Mutational analysis of a minibinder against a cupin domain protein

A proline lodged in a β-strand, flanked by loops rich in charged side chains, is the most distinctive residue of the site studied here. The target is a cupin domain-containing protein from Alcaligenaceae, and the binder is a helical minibinder of 76 residues.

Target sequence: MSELEKPGVPSFFKLSGQLPAQGRTDTPMAASDRMAVVLKAYAATGENELHAHPNEDHVFVVLQGQATFHGPHGEMRTIGPREGVMLPHGTFYWFKATSEEQLVMIRVGCAVGDAPRQGRIGIDGLPMDGHSAANKEVPVILSGRCF

Starting binder: RRFLRGMSAEEIVEEIKEVLRENFPEVMRFLEGADDSLRLIAALLRDRPSQAYNMLYDIFDEDAEAAEEFFDQFMQ

Backbone model:
């Protein structure tokens, strides 16, 4: 029996996650076969590298702190709590926490059409692993505090 | 699925933690204390594996190879 023939059930969740003193963390909240909801927490050292998601739309909404989003040609925009950004598939961006307190955002990702999810690509068009030096990952040090 | 059949969510969570500690310690480190998230992953692995994989893909920050390596520990 295919999954499309099974009835869906709601997944209720509470936003909570560990705050890093260094690096970044992802705390999964909910998923379907097309969407995933993740709580992301970033210290200033948790920034990522310029990338795009060819088959996924992403929305970020800031819950705490500030995020500065950068585009490929020097675009720059800072958003704070209750503000968000829609990043359609194929959009190149990177961001960093630019507040003294840790950045906390909810990230919703949605697959485009029936295409399988693909990872991120760099500006050269080549795959880029999220947990890699190419994506500026540093070891996570937890602060001992939760959101 | 047969591997996880009959296991409680708590038992599956402990299996997840064991695999993460041994093979993906940085992921285990930021999931430490995220019991609701681990229970969600456990339930999805047992009952809705495509949705589990979708969430794992985000946990491994879109490293499909790592996500598949982890996923395969539970689908054999």
């Amino acid at each position: 029996m295919s999954e499309l023939e099974k009835p869906g059930v709601p997944s209720f969740f509470k936003l909570s996650g560990q705050l890093p003193a260094q690096g970044r963390t992802d705390t999964p909240m909910a998923a379907s076969d097309r969407m995933a909801v993740v709580l992301k927490a970033y210290a200033a050292t948790g920034e990522n590298e310029l990338h795009a998601h060819p088959n996924e739309d992403h929305v970020f909404v800031v819950l705490q702190g500030q995020a500065t989003f950068h585009g490929p040609h020097g675009e720059m925009r800072t958003i704070g709590p209750r503000e968000g950004v829609m990043l359609p598939h194929g959009t190149f961006y990177w961001f960093k926490a630019t507040s003294e307190e840790q950045l906390v955002m909810i990230r919703v990702g949605c697959a485009v059409g029936d295409a399988p999810r693909q990872g991120r690509i760099g500006i050269d068009g080549l795959p880029m692993d999220g947990h890699s030096a190419a994506n500026k990952e540093v070891p996570v040090i937890l602060s001992g505090r939760c959101f | 699925r047969r591997f996880l059949r009959g296991m409680s969510a708590e038992e599956i969570v402990e299996e997840i933690k064991e695999v993460l500690r041994e093979n993906f310690p940085e992921v285990m480190r930021f999931l430490e204390g995220a019991d609701d998230s681990l229970r969600l992953i456990a339930a999805l692995l047992r009952d809705r594996p495509s949705q589990a994989y979708n969430m794992l893909y985000d946990i491994f920050d879109e490293d499909a190879e790592a996500a598949e390596e982890f996923f395969d520990q539970f689908m054999q």

All structures and binding changes come from computer prediction, with none measured in the laboratory. At the outset, binder L31, S37, M55 and I59 surround that proline, target P28, while binder D58, D61 and E62 pair with target arginines. Each round mutates the working design, meaning the best binder so far, and is compared with it.

1. D63W gives a predicted loss. Binder D63, in the loop after helix 5, lies near the like-charged target D129, so removing its charge might seem helpful. With tryptophan, however, the binder cannot be placed reliably. The bulky ring may suit this polar loop poorly, though the contacts do not establish a cause.

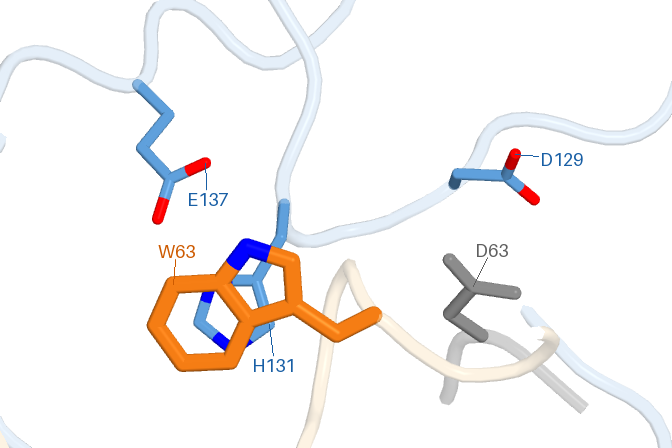
D63W laid onto the earlier pose near target D129, H131 and E137, with the old side chain gray, the new one orange and target residues blue. The close-ups each come from a single predicted structure, whose polar contacts are dashed; the text counts only contacts that most of the models share.

2. With L31M, predicted affinity is essentially unchanged. Methionine rests against target P28 from binder helix 3, just as leucine does, and small rearrangements around binder N54 and Y57 have no evident net effect. Either aliphatic side chain appears adequate, and leucine stays.

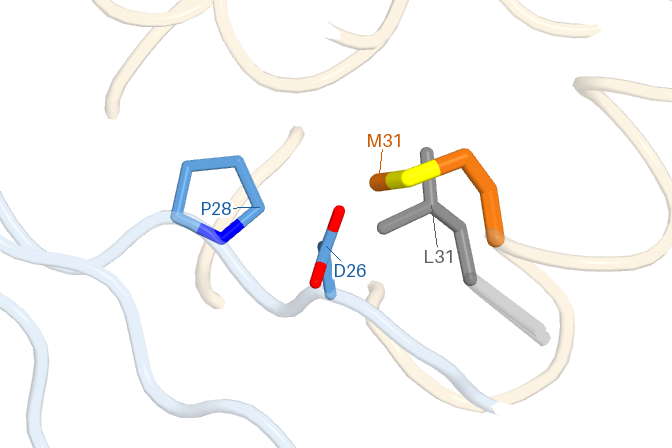
L31M beside target D26 and P28.

3. Q51F is computed to be favorable. In binder helix 5, glutamine lies against target S32, whereas phenylalanine covers both S32 and D33. The broader face of the ring plausibly fits this loop better, even though binder N54 loses its packing against target R117. F51 enters the working design.

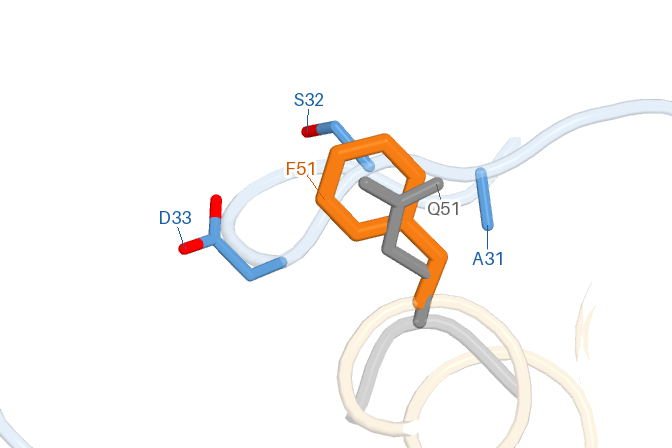
Q51F with target A31, S32 and D33.

4. R1K leaves the modelled interaction about as strong as before. Neither side chain makes a lasting contact with the target from the binder's N-terminus, and this charge-conserving mutation is not kept.

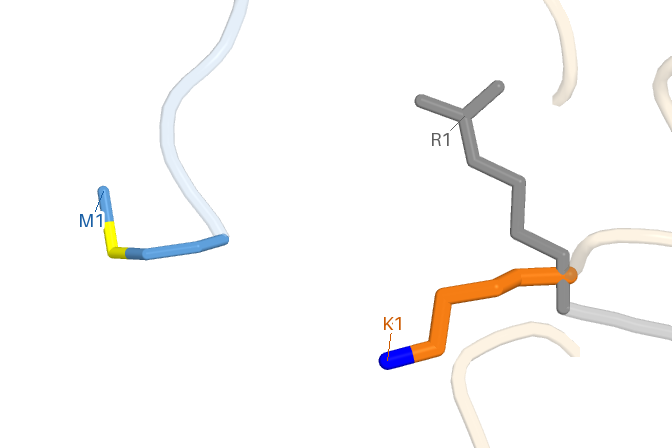
R1K near target M1.

5. Predicted affinity falls with F51E. The ring that covers target S32 and D33 is gone, and no dependable pose emerges. Glutamate resembles the original glutamine in size, so repulsion between its negative charge and target D33 is a reasonable inference. F51 is retained.

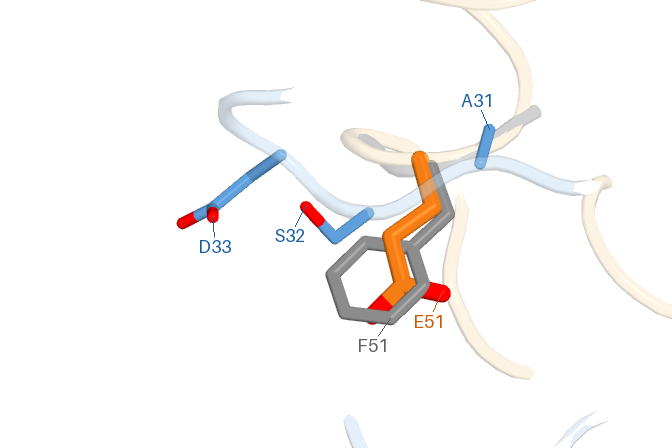
F51E with target A31, S32 and D33.

6. The pair R48E and N54S is inferior by the score. In the working design, binder R48, in the loop before helix 5, hydrogen-bonds to the backbone of target K6 and P7, while binder N54 links target S32 and R117. The variant's placement is uncertain. Glutamate cannot donate arginine's hydrogen bonds, and serine may be too short to replace asparagine, but their effects cannot be separated.

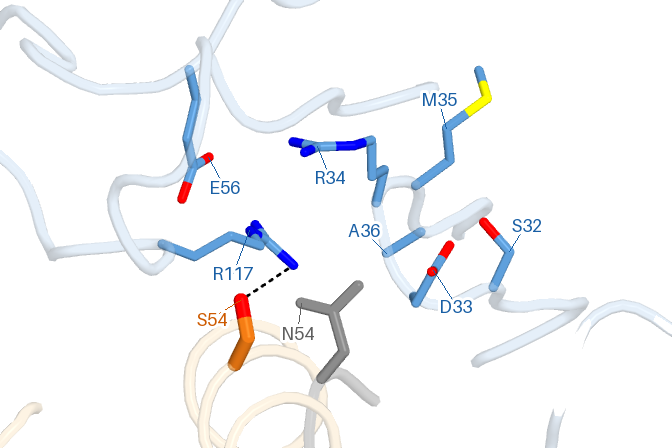
N54S among target S32, D33, M35 and R117.

7. Together, E26M and D47E produce a large predicted loss. Binder E26, in helix 3, only grazes target P139 and V140, and binder D47, in helix 4, hydrogen-bonds through its backbone to target K6. The double mutant has no trustworthy pose. Such modest contacts do not explain the size of the loss or identify the mutation responsible.

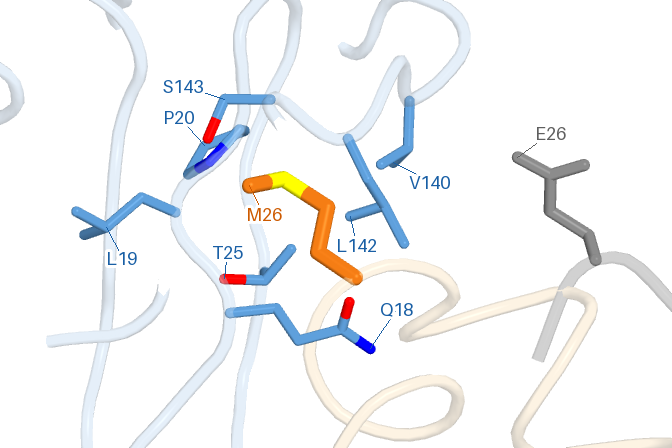
E26M laid onto the earlier pose near target Q18, T25, V140 and L142.

8. R1E is computed to be neutral. Even with its charge reversed, the binder's first residue forms no steady contact, which suggests that it lies beyond the electrostatics of the interface. The working design is unchanged.

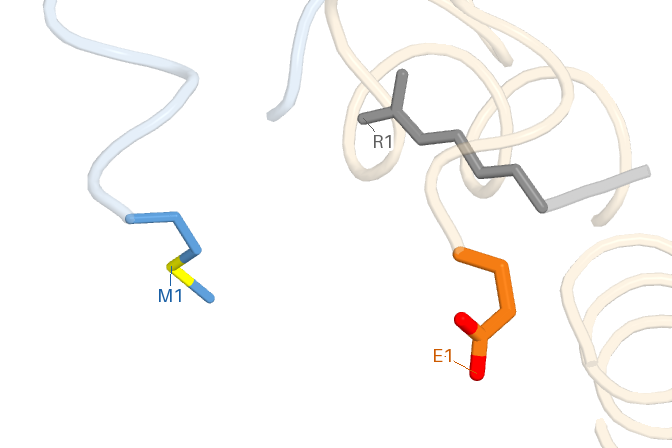
R1E near target M1.

9. When S37I is combined with N54D, the modelled interaction gets much weaker. Binder S37, in helix 4, normally hydrogen-bonds to the backbone of target P28, and binder N54 to that of target S32. Neither isoleucine nor aspartate has a side-chain donor, and aspartate also brings negative charge near target D33. Either mutation could account for the failure to find a convincing pose.

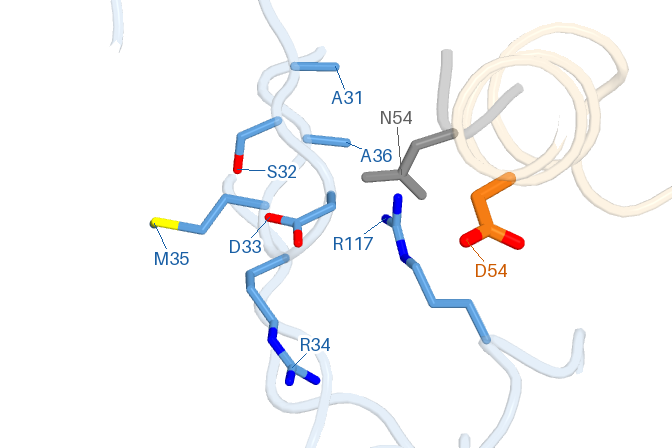
N54D among target S32, D33, M35 and R117.

10. R1F brings neither a predicted gain nor a loss. The aromatic ring finds no stable partner on the target, so basic, acidic and hydrophobic residues all appear interchangeable at this end of the binder. Arginine remains.

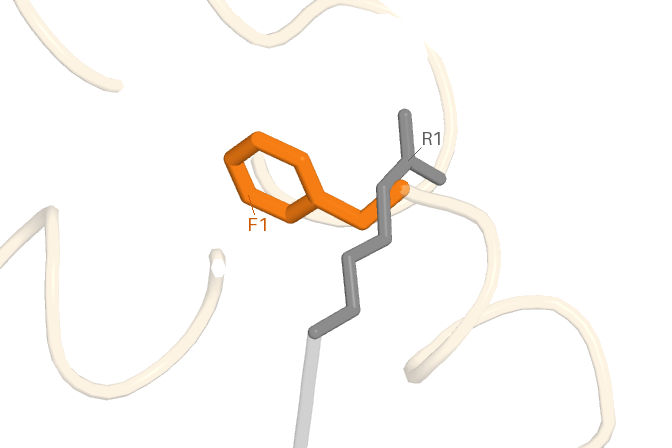
R1F, with the old binder laid onto the new pose and no target residue close enough to draw.

11. For D61E, predicted affinity holds level. In the loop after binder helix 5, aspartate forms a salt bridge with target R120, whereas glutamate pairs with target R24. Both lie against target G130 and H131 and near the like-charged D26. The neighboring arginines seem able to accommodate either length of acid, and D61 stays.

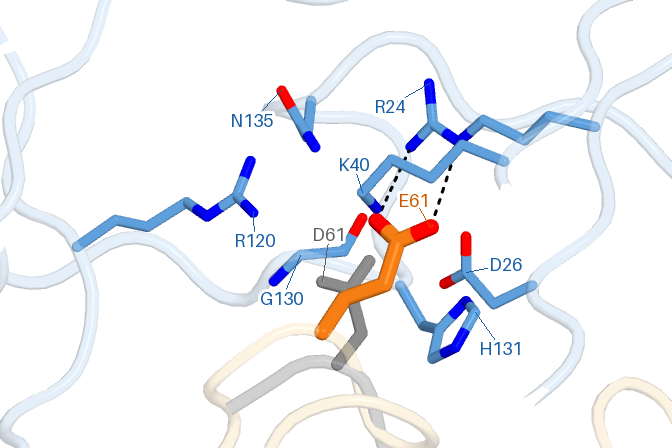
D61E among target R24, D26, R120, G130 and H131.

12. L31Y is computed to be unfavorable. Tyrosine presses against target P28, which leucine only brushes in the working design. However, binder S37 loses its hydrogen bond to the P28 backbone, and binder F30 exchanges target D26 for V140. Since methionine is tolerated here, the rigid ring probably crowds its neighbors, and it is not adopted.

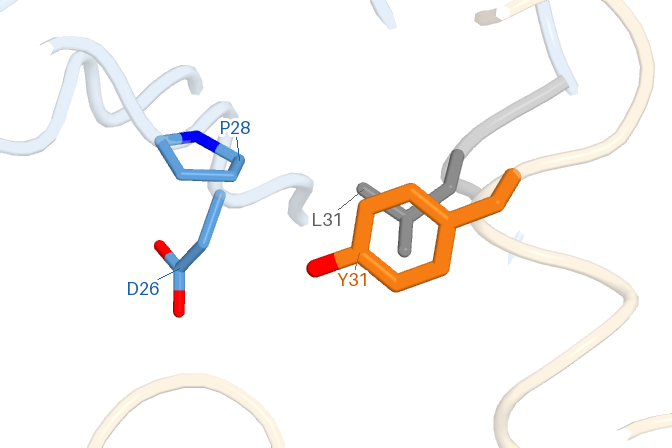
L31Y beside target D26 and P28.

13. I59M yields a predicted gain. This helix 5 position keeps its contact with target P28 but loses a backbone hydrogen bond to target H131. Elsewhere, binder L40 meets target A30, and binder R29 and F30 gain hydrogen bonds to target V140 and Q18, respectively. The flexible, unbranched methionine may let the surrounding helices settle more closely. M59 joins F51 in the working design.

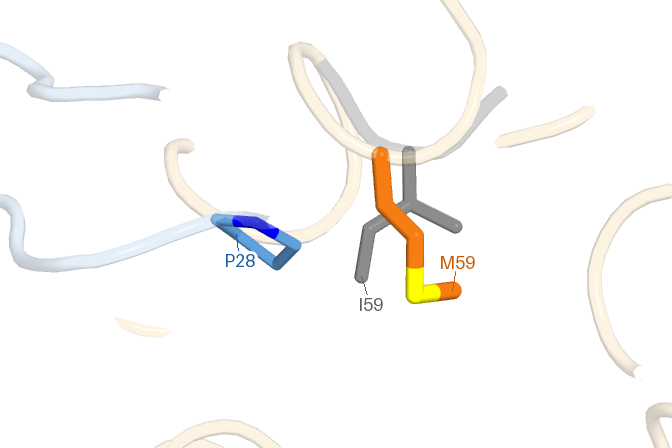
I59M against target P28.

14. With A34K, predicted affinity falls sharply. Alanine, in the loop between binder helices 3 and 4, scarcely reaches target T27, whereas lysine lies along it and hydrogen-bonds to the backbone of target D26. Meanwhile, binder F30, L40 and M55 lose contact with target D26, A30 and M29, respectively. The long side chain seems to gain its local contacts at the expense of packing along the strand, so alanine stays.

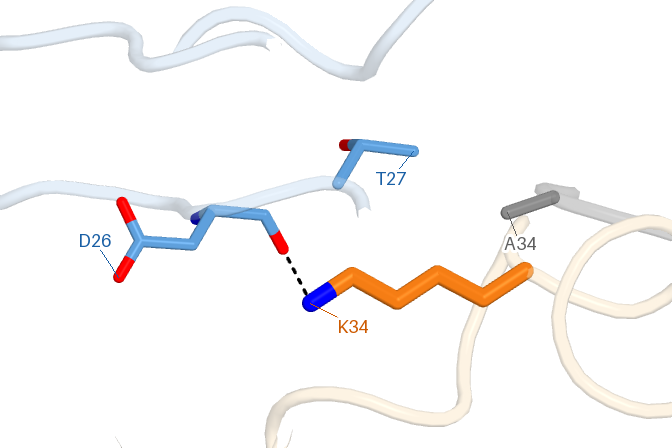
A34K beside target D26 and T27.

15. F30I and F51H together give a large predicted gain. In binder helix 3, isoleucine keeps phenylalanine's contacts with target Q18 and T25 but exchanges the acidic D26 for V140, a natural partner for an aliphatic group. Histidine gives up target A31, still covers S32 and D33, and adds a hydrogen bond to the D33 backbone. These changes may outweigh the hydrogen bonds lost by binder R29, E32 and E62. Neither mutation is tested alone, and both enter the working design.

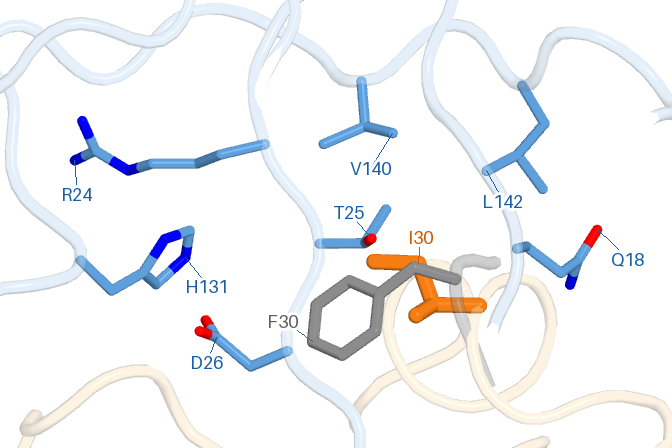
F30I among target Q18, T25, D26 and V140.

16. D58W is far inferior by the score. From binder helix 5, aspartate touches target V38 and forms salt bridges with R107 and R117. Tryptophan spreads over target A36, E56, H58, R107 and G109 but forfeits those bridges, and binder H51 and N54 each lose a hydrogen bond. Added surface apparently cannot replace charge pairing in this pocket, and D58 is kept.

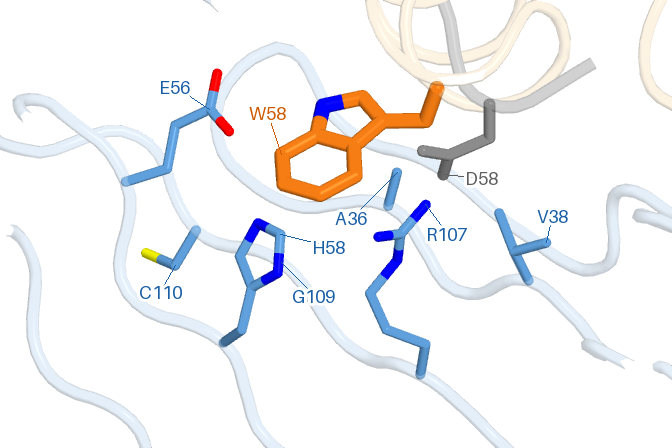
D58W among target A36, V38, E56, H58 and R107.

17. The modelled interaction gets weaker with Y57Q. Tyrosine, also in binder helix 5, leans against target R117 and hydrogen-bonds to the backbone of Q118. Glutamine loses that bond and makes only glancing contact with the arginine. The ring probably supplies both a flat packing surface and the reach its hydroxyl needs, so Y57 remains.

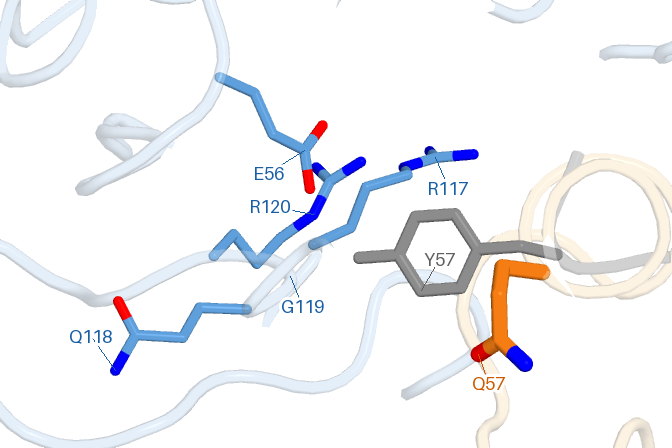
Y57Q beside target R117, Q118 and G119.

18. E62P causes a large predicted loss. In the loop after binder helix 5, glutamate forms salt bridges with target R107 and R120 and a backbone hydrogen bond with G130. Proline, lacking both the charge and an amide hydrogen, merely rests against target G130 and H131. Binder D61 also loses its bridge to target R24, suggesting a wider disturbance of the loop. E62 stays.

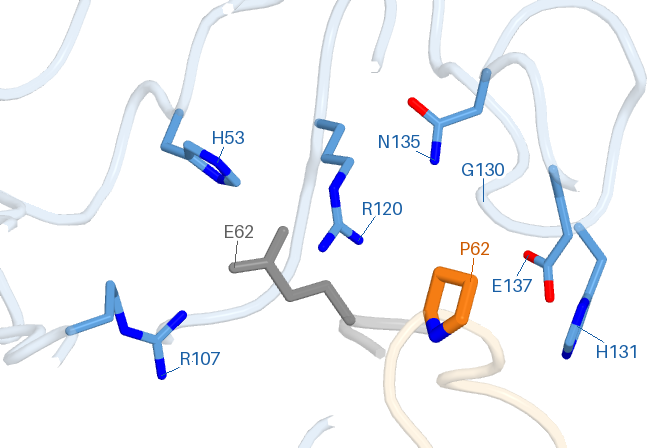
E62P among target R107, R120, G130 and H131.

19. E62I is computed to be strongly unfavorable. Isoleucine makes no persistent contact, and the binder shifts: its A9 and I12 meet the target's N-terminal segment, while its I30, L31 and L40 lose target V140, T27 and S11, respectively. Because isoleucine retains the amide hydrogen, the missing carboxylate is the likeliest explanation common to both mutations here. Isoleucine is not carried forward.

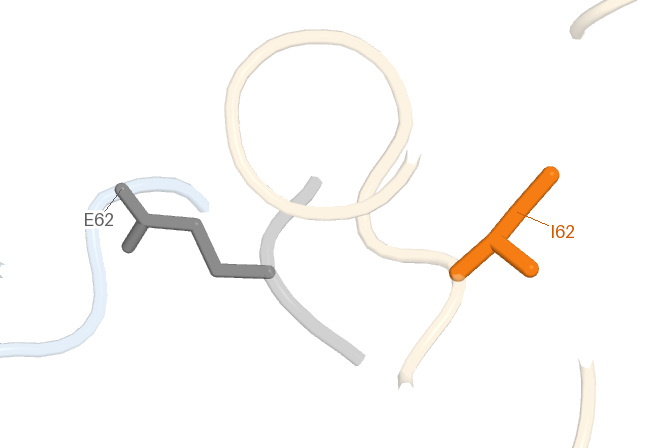
E62I, with the old binder laid onto the new pose and no target residue close enough to draw.

The best design overall is that of round 15, which differs from the start by F30I, Q51H and I59M. Its interface is modelled with confidence, and it is far superior to the starting binder by the score.

Final binder: RRFLRGMSAEEIVEEIKEVLRENFPEVMRILEGADDSLRLIAALLRDRPSHAYNMLYDMFDEDAEAAEEFFDQFMQ

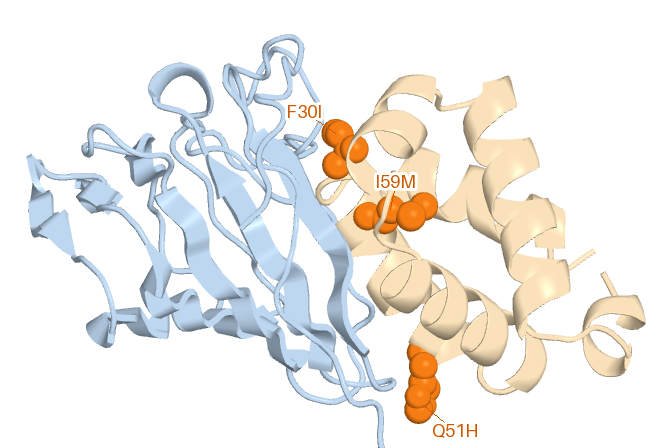
The final complex, with the target pale blue, the binder pale orange and the side chains that differ from the start as orange spheres.

The predictions favor a binder that answers the target's arginines with acids. Binder D58 and E62, facing target R107, R117 and R120, have the clearest support, while position 61 accepts aspartate or glutamate. Tyrosine is preferred at binder position 57, against target R117. Along the strand bearing target P28, the models favor aliphatic packing, with methionine at binder positions 55 and 59, leucine or methionine at 31, and a small residue at 34. An uncharged ring at binder position 51 suits target S32 and D33, and the best combination pairs histidine there with isoleucine at 30. The binder's hydrogen-bonding S37, R48 and N54, along with E26 and D47, seem worth retaining, although each is mutated only as part of a pair.

The predictions argue against hydrophobic replacements for binder D58, E62 or D63, an acid at 51, and bulky additions such as Y31 or K34, whose new contacts accompany losses nearby. The binder's first position appears free to vary.